Changing a nanobody against a DUF2922 protein

The starting design was a 124-residue nanobody that laid its CDR3 loop along a strand of the target, a DUF2922 domain-containing protein from Thermanaerovibrio. All structures and binding outcomes here were computed, with nothing measured in a laboratory.

Target sequence: MKTLRMEFSTVEGKKYSVSLPYAKDDLTEAQVRPVMELMVQKGFLAAPVNGVSGCSLVGREVNRLF

Starting nanobody: QVQLVESGGGLVQAGGSLKVSCAASGRTSSIFATAWFRQAPGKEREFVSGILWTGMTLYADSVKGRFTISRDNTKNTVSLQMDSLKPEDTAVYYCAAVVRPRGSMDDVDSYDYWGQGTQVTVSS

This is the structural model for those sequences.
């Protein structure tokens, strides 16, 4: 199990992340990117965003997915 | 503007099962995640399980395979079915929710709305 770190950027130039602990080790960009884009579209984020900026699986080693 | 009320706590023997429920009211359609935390005497409040608006579920390692989180959108209720209970599961169980997420979803500080808690006691 790893932590999925989802990163977003705002129109004001700030960045912030939301992390999901206990994520499966085998998550892929194809599985994660649509969820992050839907989070932007549905307005769950604290400020107006430019979009997604990155996503990593984090354990002892960080695996950047994009 | 979310209110959370837990129910279903009680006393159960080790190896038994219990279901706790969390009823949400107010702006429930805006909830990003609902989670269960628990706090045993003398310990810090710890993450147990969570469910995202998508239906994706999260489980702490200590409860995975024994506990099942579920959501009933028609009743605005999130429930935690607890099977194979151990004395170590004895705690006050708290329901928590967040509308605009930040940080890690197992962190107490990531949640804005909290219920008052329901006691679960597992006797040996």
């Amino acid at each position: 199990m790893k932590t999925l770190r989802m990163e977003f950027s705002t129109v004001e130039g700030k960045k912030y992340s939301v992390s999901l602990p206990y994520a499966k080790d085998d998550l892929t960009e194809a599985q994660v990117r649509p969820v992050m884009e839907l989070m932007v579209q549905k307005g769950f984020l604290a400020a107006p965003v430019n979009g997604v900026s990155g996503c990593s699986l984090v354990g002892r080693e960080v695996n950047r997915l994009f | 503007q979310v209110q959370l009320v837990e129910s279903g706590g009680g006393l159960v023997q080790a190896g038994g099962s219990l279901k706790v429920s969390c009823a949400a009211s107010g702006r429930t359609s805006s909830i990003f995640a609902t989670a269960w935390f628990r706090q045993a005497p003398g310990k810090e409040r710890e993450f147990v399980s969570g469910i995202l608006w998508t239906g994706m579920t999260l489980y702490a390692d200590s409860v995975k395979g024994r506990f099942t989180i579920s959501r009933d959108n028609t009743k605005n209720t999130v429930s935690l079915q607890m099977d194979s209970l151990k004395p170590e599961d004895t705690a006050v169980y708290y329901c928590a929710a967040v509308v605009r997420p930040r940080g890690s979803m197992d962190d107490v500080d990531s949640y804005d709305y909290w219920g008052q808690g329901t006691q679960v006691t597992v006797s040996s």

Numbering runs sequentially along each chain, without an antibody scheme. In CDR3, the binder's G103 and M105 formed backbone hydrogen bonds with the target strand at S17 and S19, while R100 and P101 leaned against the target loop around F44. The binder's F32, in CDR1, and W53, in CDR2, covered F44 and the helix residue M39. The rest of CDR2 and the nearby framework rested on the target's L20, P21 and Y22.

Candidate 1. R100H, in CDR3, was predicted to be beneficial. The arginine had stretched across the target's F44, L45 and A46. Histidine gave up L45 but added a hydrogen bond to the backbone of F44, so its compact polar ring may have suited a loop offering both greasy surface and backbone partners. This became the running best.

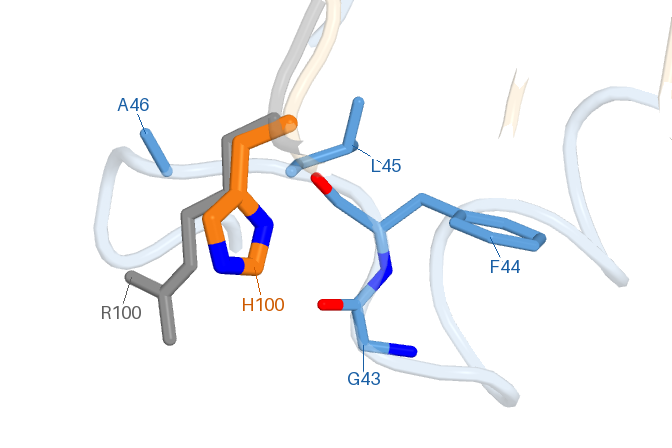
R100H beside the target's G43 to A46, with the old side chain gray, the new one orange and target residues blue. Only one of the repeated predictions is pictured each time, with dashes for its possible hydrogen bonds; the text follows the consensus of the predictions, so the two can differ.

Candidate 2. Y59Q with H100M was expected to hurt, and was dropped. Methionine kept the contacts with the target's F44 and A46 but lost the histidine's hydrogen bond. Position 59, in CDR2, only grazed the target's Y22 either way. The missing bond was a plausible cost, though the two changes were not separated.

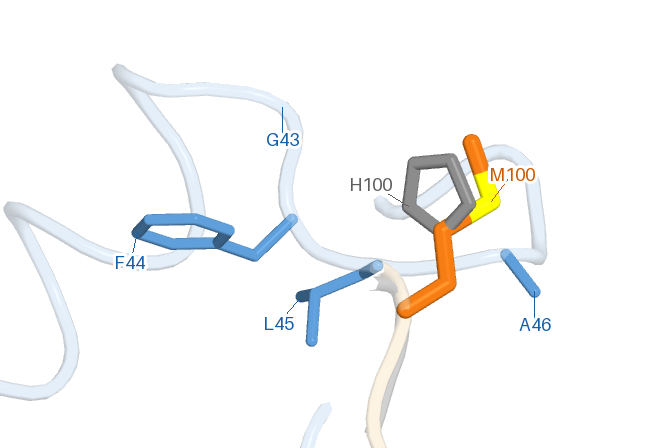
H100M beside the target's G43, F44, L45 and A46.

Candidate 3. F32N alone was predicted to be strongly deleterious. The phenylalanine had spanned the target's M39 and F44, whereas asparagine reached only F44. Added contacts from the binder's L58 and H100 did not compensate. A small polar amide was probably a poor cover for this hydrophobic patch, and F32 stayed.

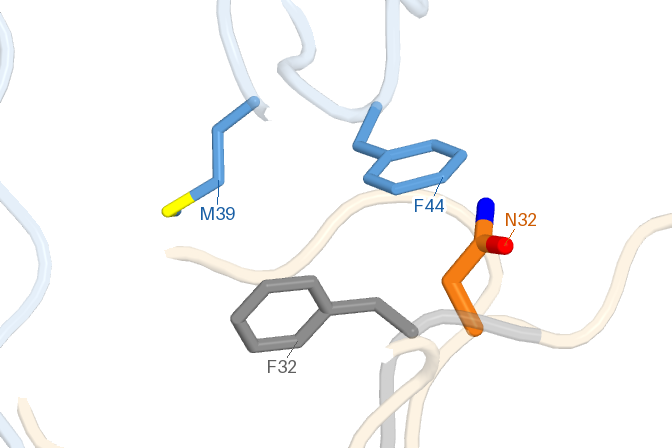
F32N with the target's M39 and F44.

Candidate 4. I31S and L52F together were expected to hurt badly, and the model could no longer place the binder reliably. I31, in CDR1, had only brushed the target's F44, while L52, in CDR2, had sat against its L20. A rigid aromatic ring may have crowded that spot, but without a dependable structure this remained a guess.

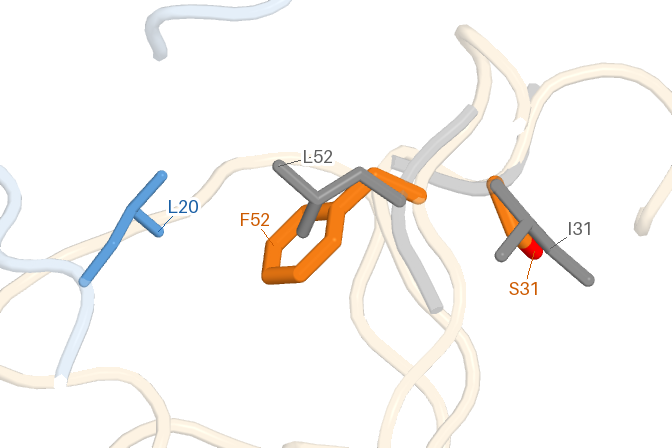
L52F and I31S, with the target's L20.

Candidate 5. Y59V with M105L was expected to help, and both changes entered the running best. Valine remained at the fringe of the target's Y22. Leucine, like methionine, bonded through its backbone to the target's S19 and rested on L20. A branched, less flexible side chain might have settled there more easily, but the unchanged contacts did not explain the gain or assign it to either change.

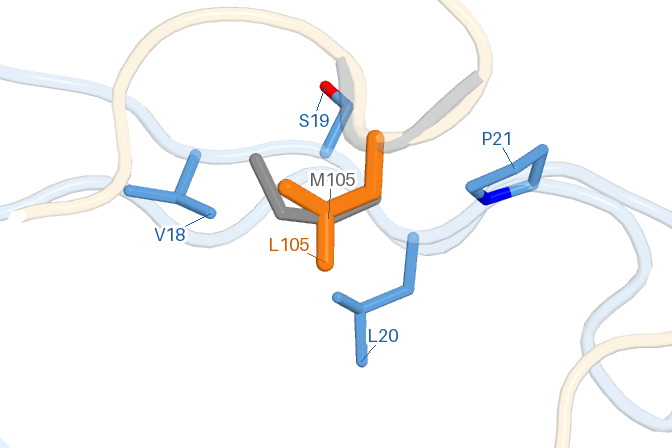
M105L along the target's V18, S19, L20 and P21.

Candidate 6. Combining F32N with H100S was predicted to be highly deleterious and left the binding arrangement uncertain. Both original rings had touched the target's F44, and both replacements were small and polar. F32N had already fared badly alone, so little could be learned about the serine.

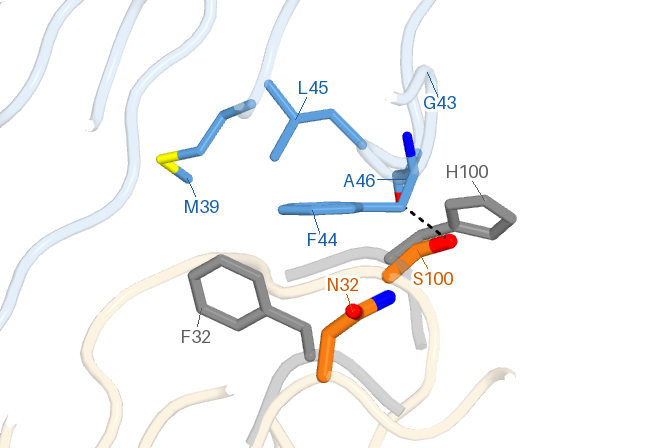
H100S and F32N with the target's M39 and G43 to A46.

Candidate 7. For S104H with L105N, both in CDR3, the prediction was again strongly deleterious, with no trustworthy complex. S104 had scarcely reached the target's S19 and P21, whereas L105 had lain against L20. Putting an amide beside that leucine may have removed useful hydrophobic contact, although the histidine's part was unknown.

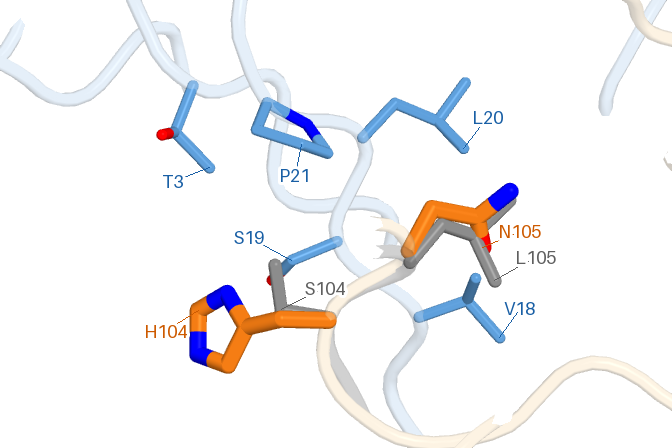
L105N and S104H with the target's T3 and V18 to P21.

Candidate 8. The single CDR3 change D106I was expected to hurt considerably. Aspartate had touched the target's P21, and isoleucine reached Y22 as well, while the binder's L58 shifted from P21 to L20. That rearrangement might have mattered, but the contacts gave no clear reason for so large a loss. D106 remained in the running best.

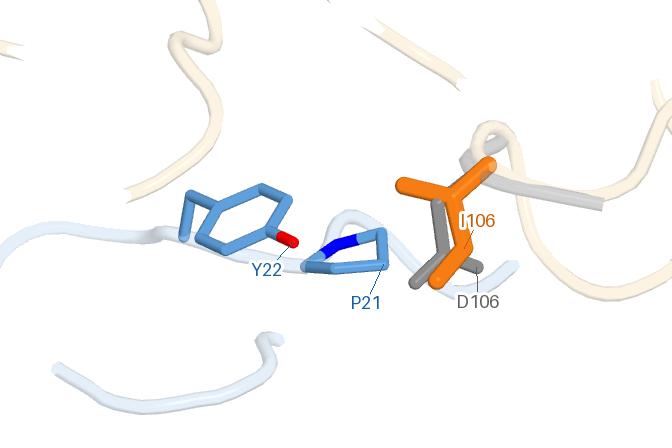
D106I beside the target's P21 and Y22.

Candidate 9. I31L with D106S was predicted to be neutral. Leucine skimmed the target's F44 as isoleucine had, and serine kept the contact with P21. The binder's F47 and L58 picked up the target's P21 and L20, respectively, to no net advantage. The charge at 106 seemed dispensable in this pairing, and the running best was unchanged.

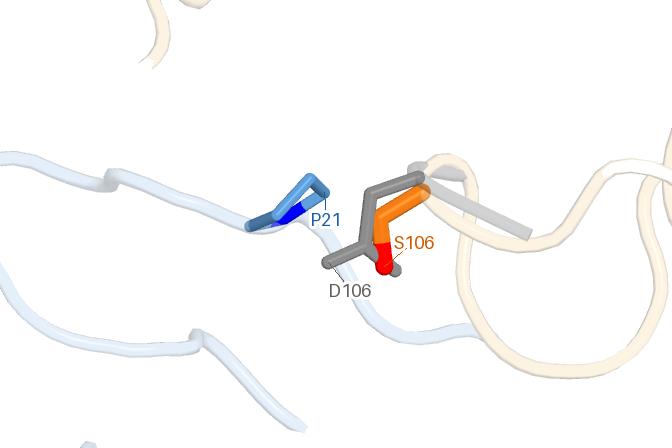
D106S beside the target's P21.

Candidate 10. Pairing I31L with H100L was expected to hurt severely, and no reliable placement emerged. Because I31L had just been tolerated in another pairing, suspicion fell on position 100. Leucine was hydrophobic enough for the target's F44 and A46, but its side chain could form no hydrogen bond to that loop.

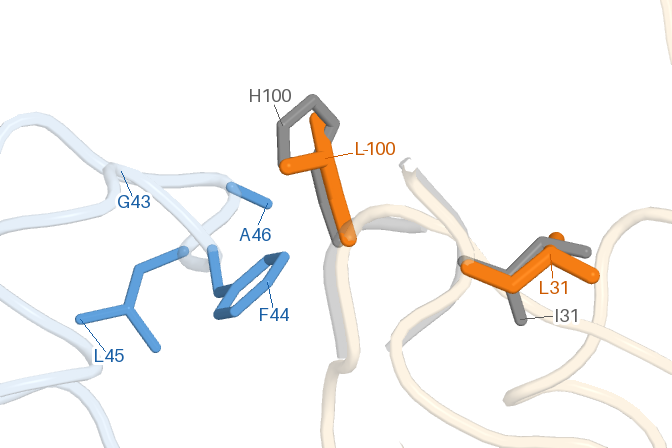
H100L and I31L, with the target's G43 to A46.

Candidate 11. H100F with S104H was predicted to be markedly deleterious. Phenylalanine covered the target's F44, L45 and A46 but lost the bond to the F44 backbone, while the new histidine made fuller contact with the target's S19. Broader contact was evidently not enough. As with methionine and leucine, a nonpolar residue at 100 accompanied a loss, though never as the sole change.

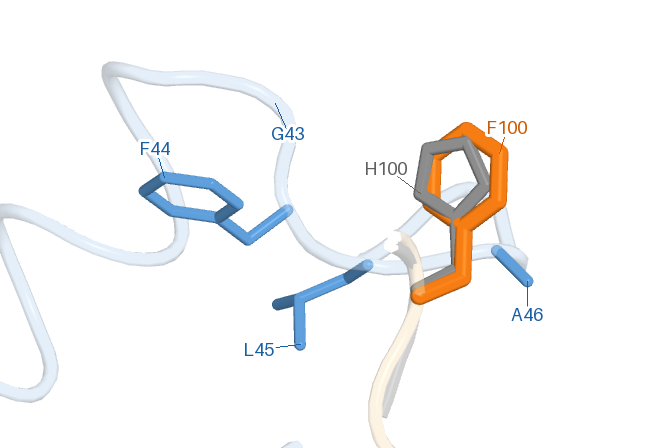
H100F against the target's G43, F44, L45 and A46.

Candidate 12. V99A and L105R were expected to do substantial harm, and the model found no convincing way to seat the binder. V99, in CDR3, had been marginal to the target's F44, although it could have supported the binder's own loop. Arginine brought a long, charged side chain to the hydrophobic site beside the target's L20, a likely mismatch.

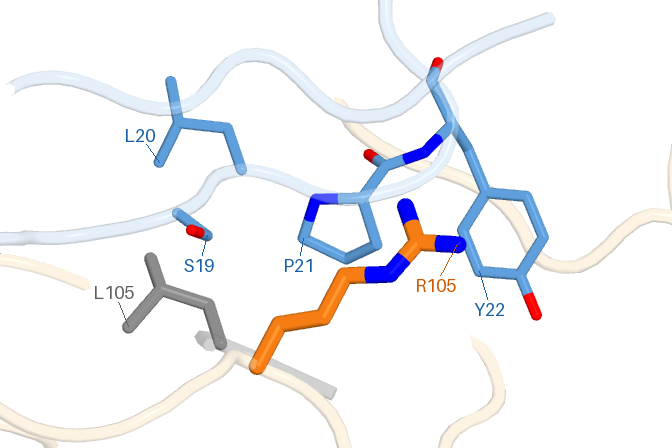
L105R laid onto the earlier design's pose, with the target's S19 to Y22.

Candidate 13. L52P with S104Y was predicted to be very deleterious, leaving no dependable structure to inspect. Proline replaced a leucine that had met the target's L20, and it may have distorted CDR2. Tyrosine demanded much more room than serine near the target's S19 and P21. Either could have been responsible.

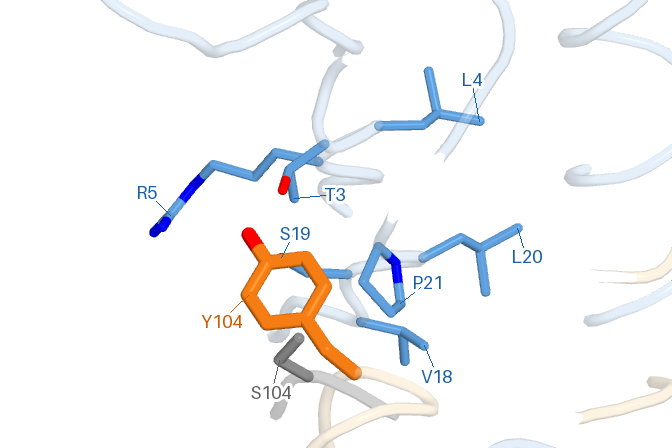
S104Y laid onto the earlier design's pose, with the target's T3 to R5 and V18 to P21.

Candidate 14. P101A with S104H was predicted to be beneficial and became the running best. Alanine kept the proline's contact with the target's V18 and its backbone bond to Y16. Unlike proline, it had a backbone NH to donate, and a backbone hydrogen bond with the target's F44 replaced the former packing there. H104 settled against the target's S19. Meanwhile, the binder's H100 lost its bond to F44 but touched L45, and G103 lost its bond to S17. The loop appeared to have found a different fit, and histidine at 104 had not by itself ruled out a gain.

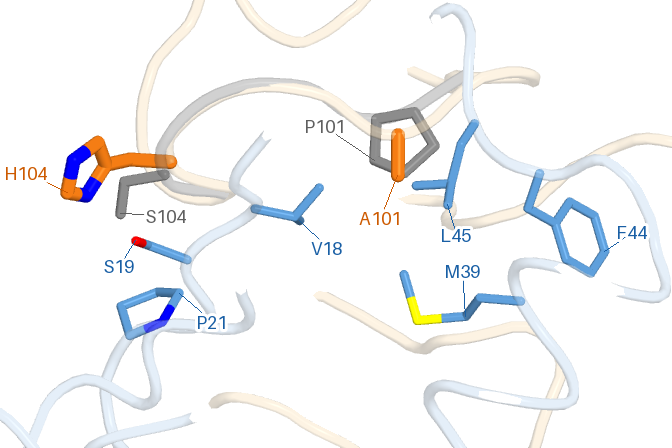
P101A and S104H with the target's V18, S19, P21, M39, F44 and L45.

Candidate 15. R102P with L105R was expected to hurt greatly, and the binder's position became uncertain. R102 had made only glancing contact with the target's Y16 and V18, but proline would have constrained CDR3 between backbone-bonded neighbours. Arginine again replaced the leucine facing the target's L20. Neither change was kept.

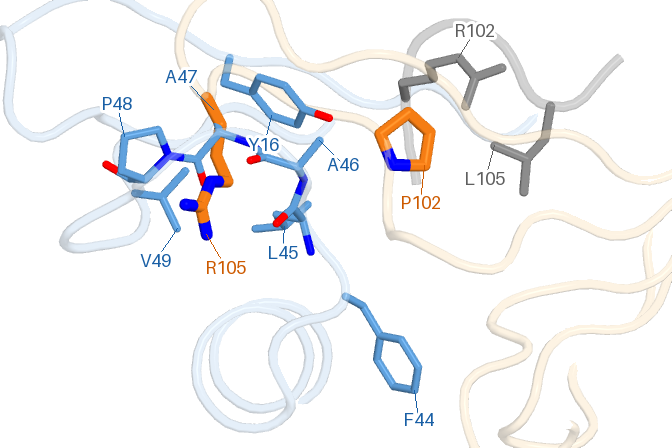
L105R and R102P laid onto the earlier design's pose, with the target's Y16 and F44 to V49.

Candidate 16. H100R together with D106I was expected to help, and both were carried forward. Arginine touched the target's L45 and A46 but left F44, while isoleucine extended from P21 to the target's M1 and Y22. The binder's A101 gained a backbone bond with A46, H104 gained a hydrogen bond to T3, and F47 reached P21. This pair undid the first improvement and included a change that had fared badly alone. The altered residues at 101 and 104, or the pairing itself, may have allowed a fit that was unavailable earlier.

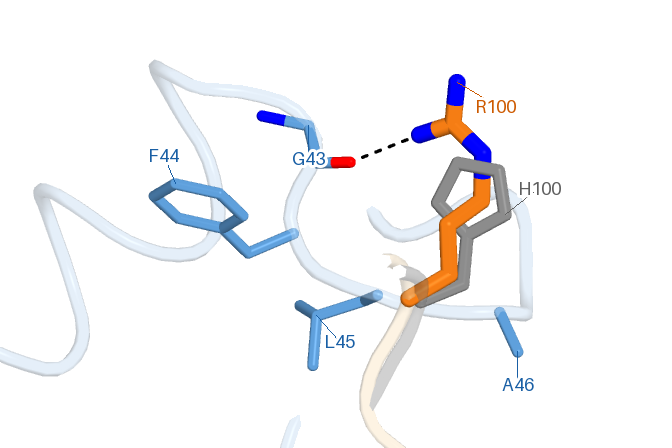
H100R beside the target's G43, F44, L45 and A46.

Candidate 17. V59I with A101P was predicted to be deleterious and was set aside. Position 59 still had little to do with the target's Y22. Proline restored packing against the target's F44, as did the binder's R100, but the backbone bonds from 101 to F44 and A46 disappeared. Together with candidate 14, this suggested that those bonds were worth more than the proline's contact.

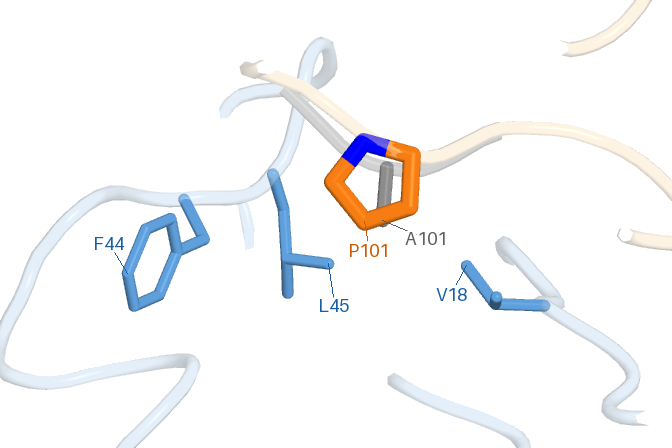
A101P with the target's V18, F44 and L45.

Candidate 18. A101Y with L105H was expected to hurt heavily and yielded no credible placement. Alanine had fitted closely between the target's V18 and the F44 loop, where tyrosine may have been too large. Histidine put another polar side chain in place of the leucine facing the target's L20. Their effects could not be separated.

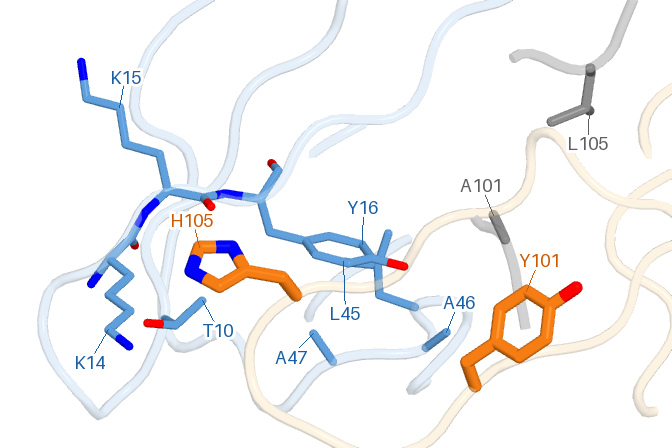
A101Y and L105H laid onto the earlier design's pose, with the target's T10, K14 to Y16 and L45 to A47.

Candidate 19. S30G with H104S was predicted to be strongly deleterious. Position 30, in CDR1, stayed peripheral to the target's F44. Serine at 104 lost the histidine's hydrogen bond to the target's T3 and most of its contact with S19 and P21. The binder's F47 and L58 also left P21, although M56 reached L20. Losing histidine was the more visible explanation, but glycine might also have loosened CDR1.

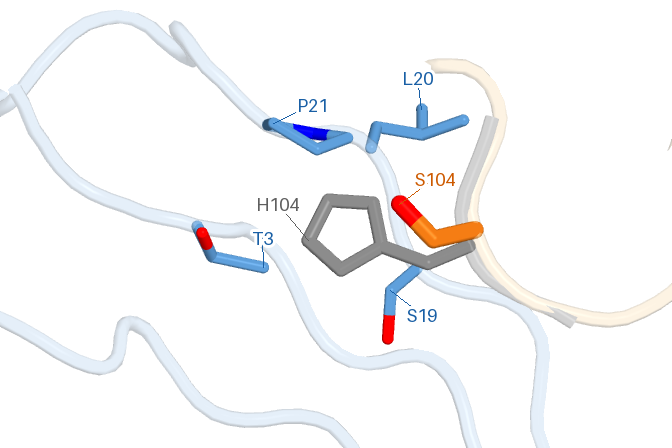
H104S with the target's T3, S19, L20 and P21.

The overall best was candidate 16, predicted to bind much better than the start, with a confidently modelled interface. It carried Y59V, P101A, S104H, M105L and D106I, and position 100 had returned to arginine.

Final nanobody: QVQLVESGGGLVQAGGSLKVSCAASGRTSSIFATAWFRQAPGKEREFVSGILWTGMTLVADSVKGRFTISRDNTKNTVSLQMDSLKPEDTAVYYCAAVVRARGHLIDVDSYDYWGQGTQVTVSS

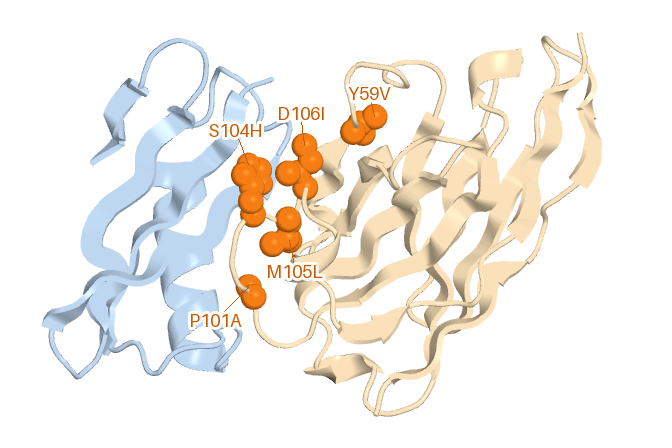
The whole final complex, with the target pale blue, the binder pale orange and side chains differing from the start as orange spheres.

For this target, the predictions favored a CDR3 held by backbone hydrogen bonds and flanked by hydrophobic contacts. The binder's G103 and L105 paired with the target's S19, while a small residue with a free backbone NH at 101 engaged the F44 to A46 loop. Histidine at 104 suited the target's T3, S19 and P21 once alanine occupied 101.

The favored designs covered the target's M39 and F44 with the aromatic F32 and W53, and its L20 with leucines at 52, 58 and 105. Framework residues F47, A60 and D61 lay against the target's Y22. W53, L58, G103 and these framework contacts were never varied, so their importance was inferred from the structures alone. Position 100 fared best with histidine or arginine, depending on its neighbours, and isoleucine at 106 was favored only alongside R100, A101 and H104.

The predictions argued most directly against trading F32 for a small polar residue. Paired changes also cautioned against polar or charged side chains at 105, nonpolar ones or serine at 100, proline or great bulk at 101, and phenylalanine or proline at 52.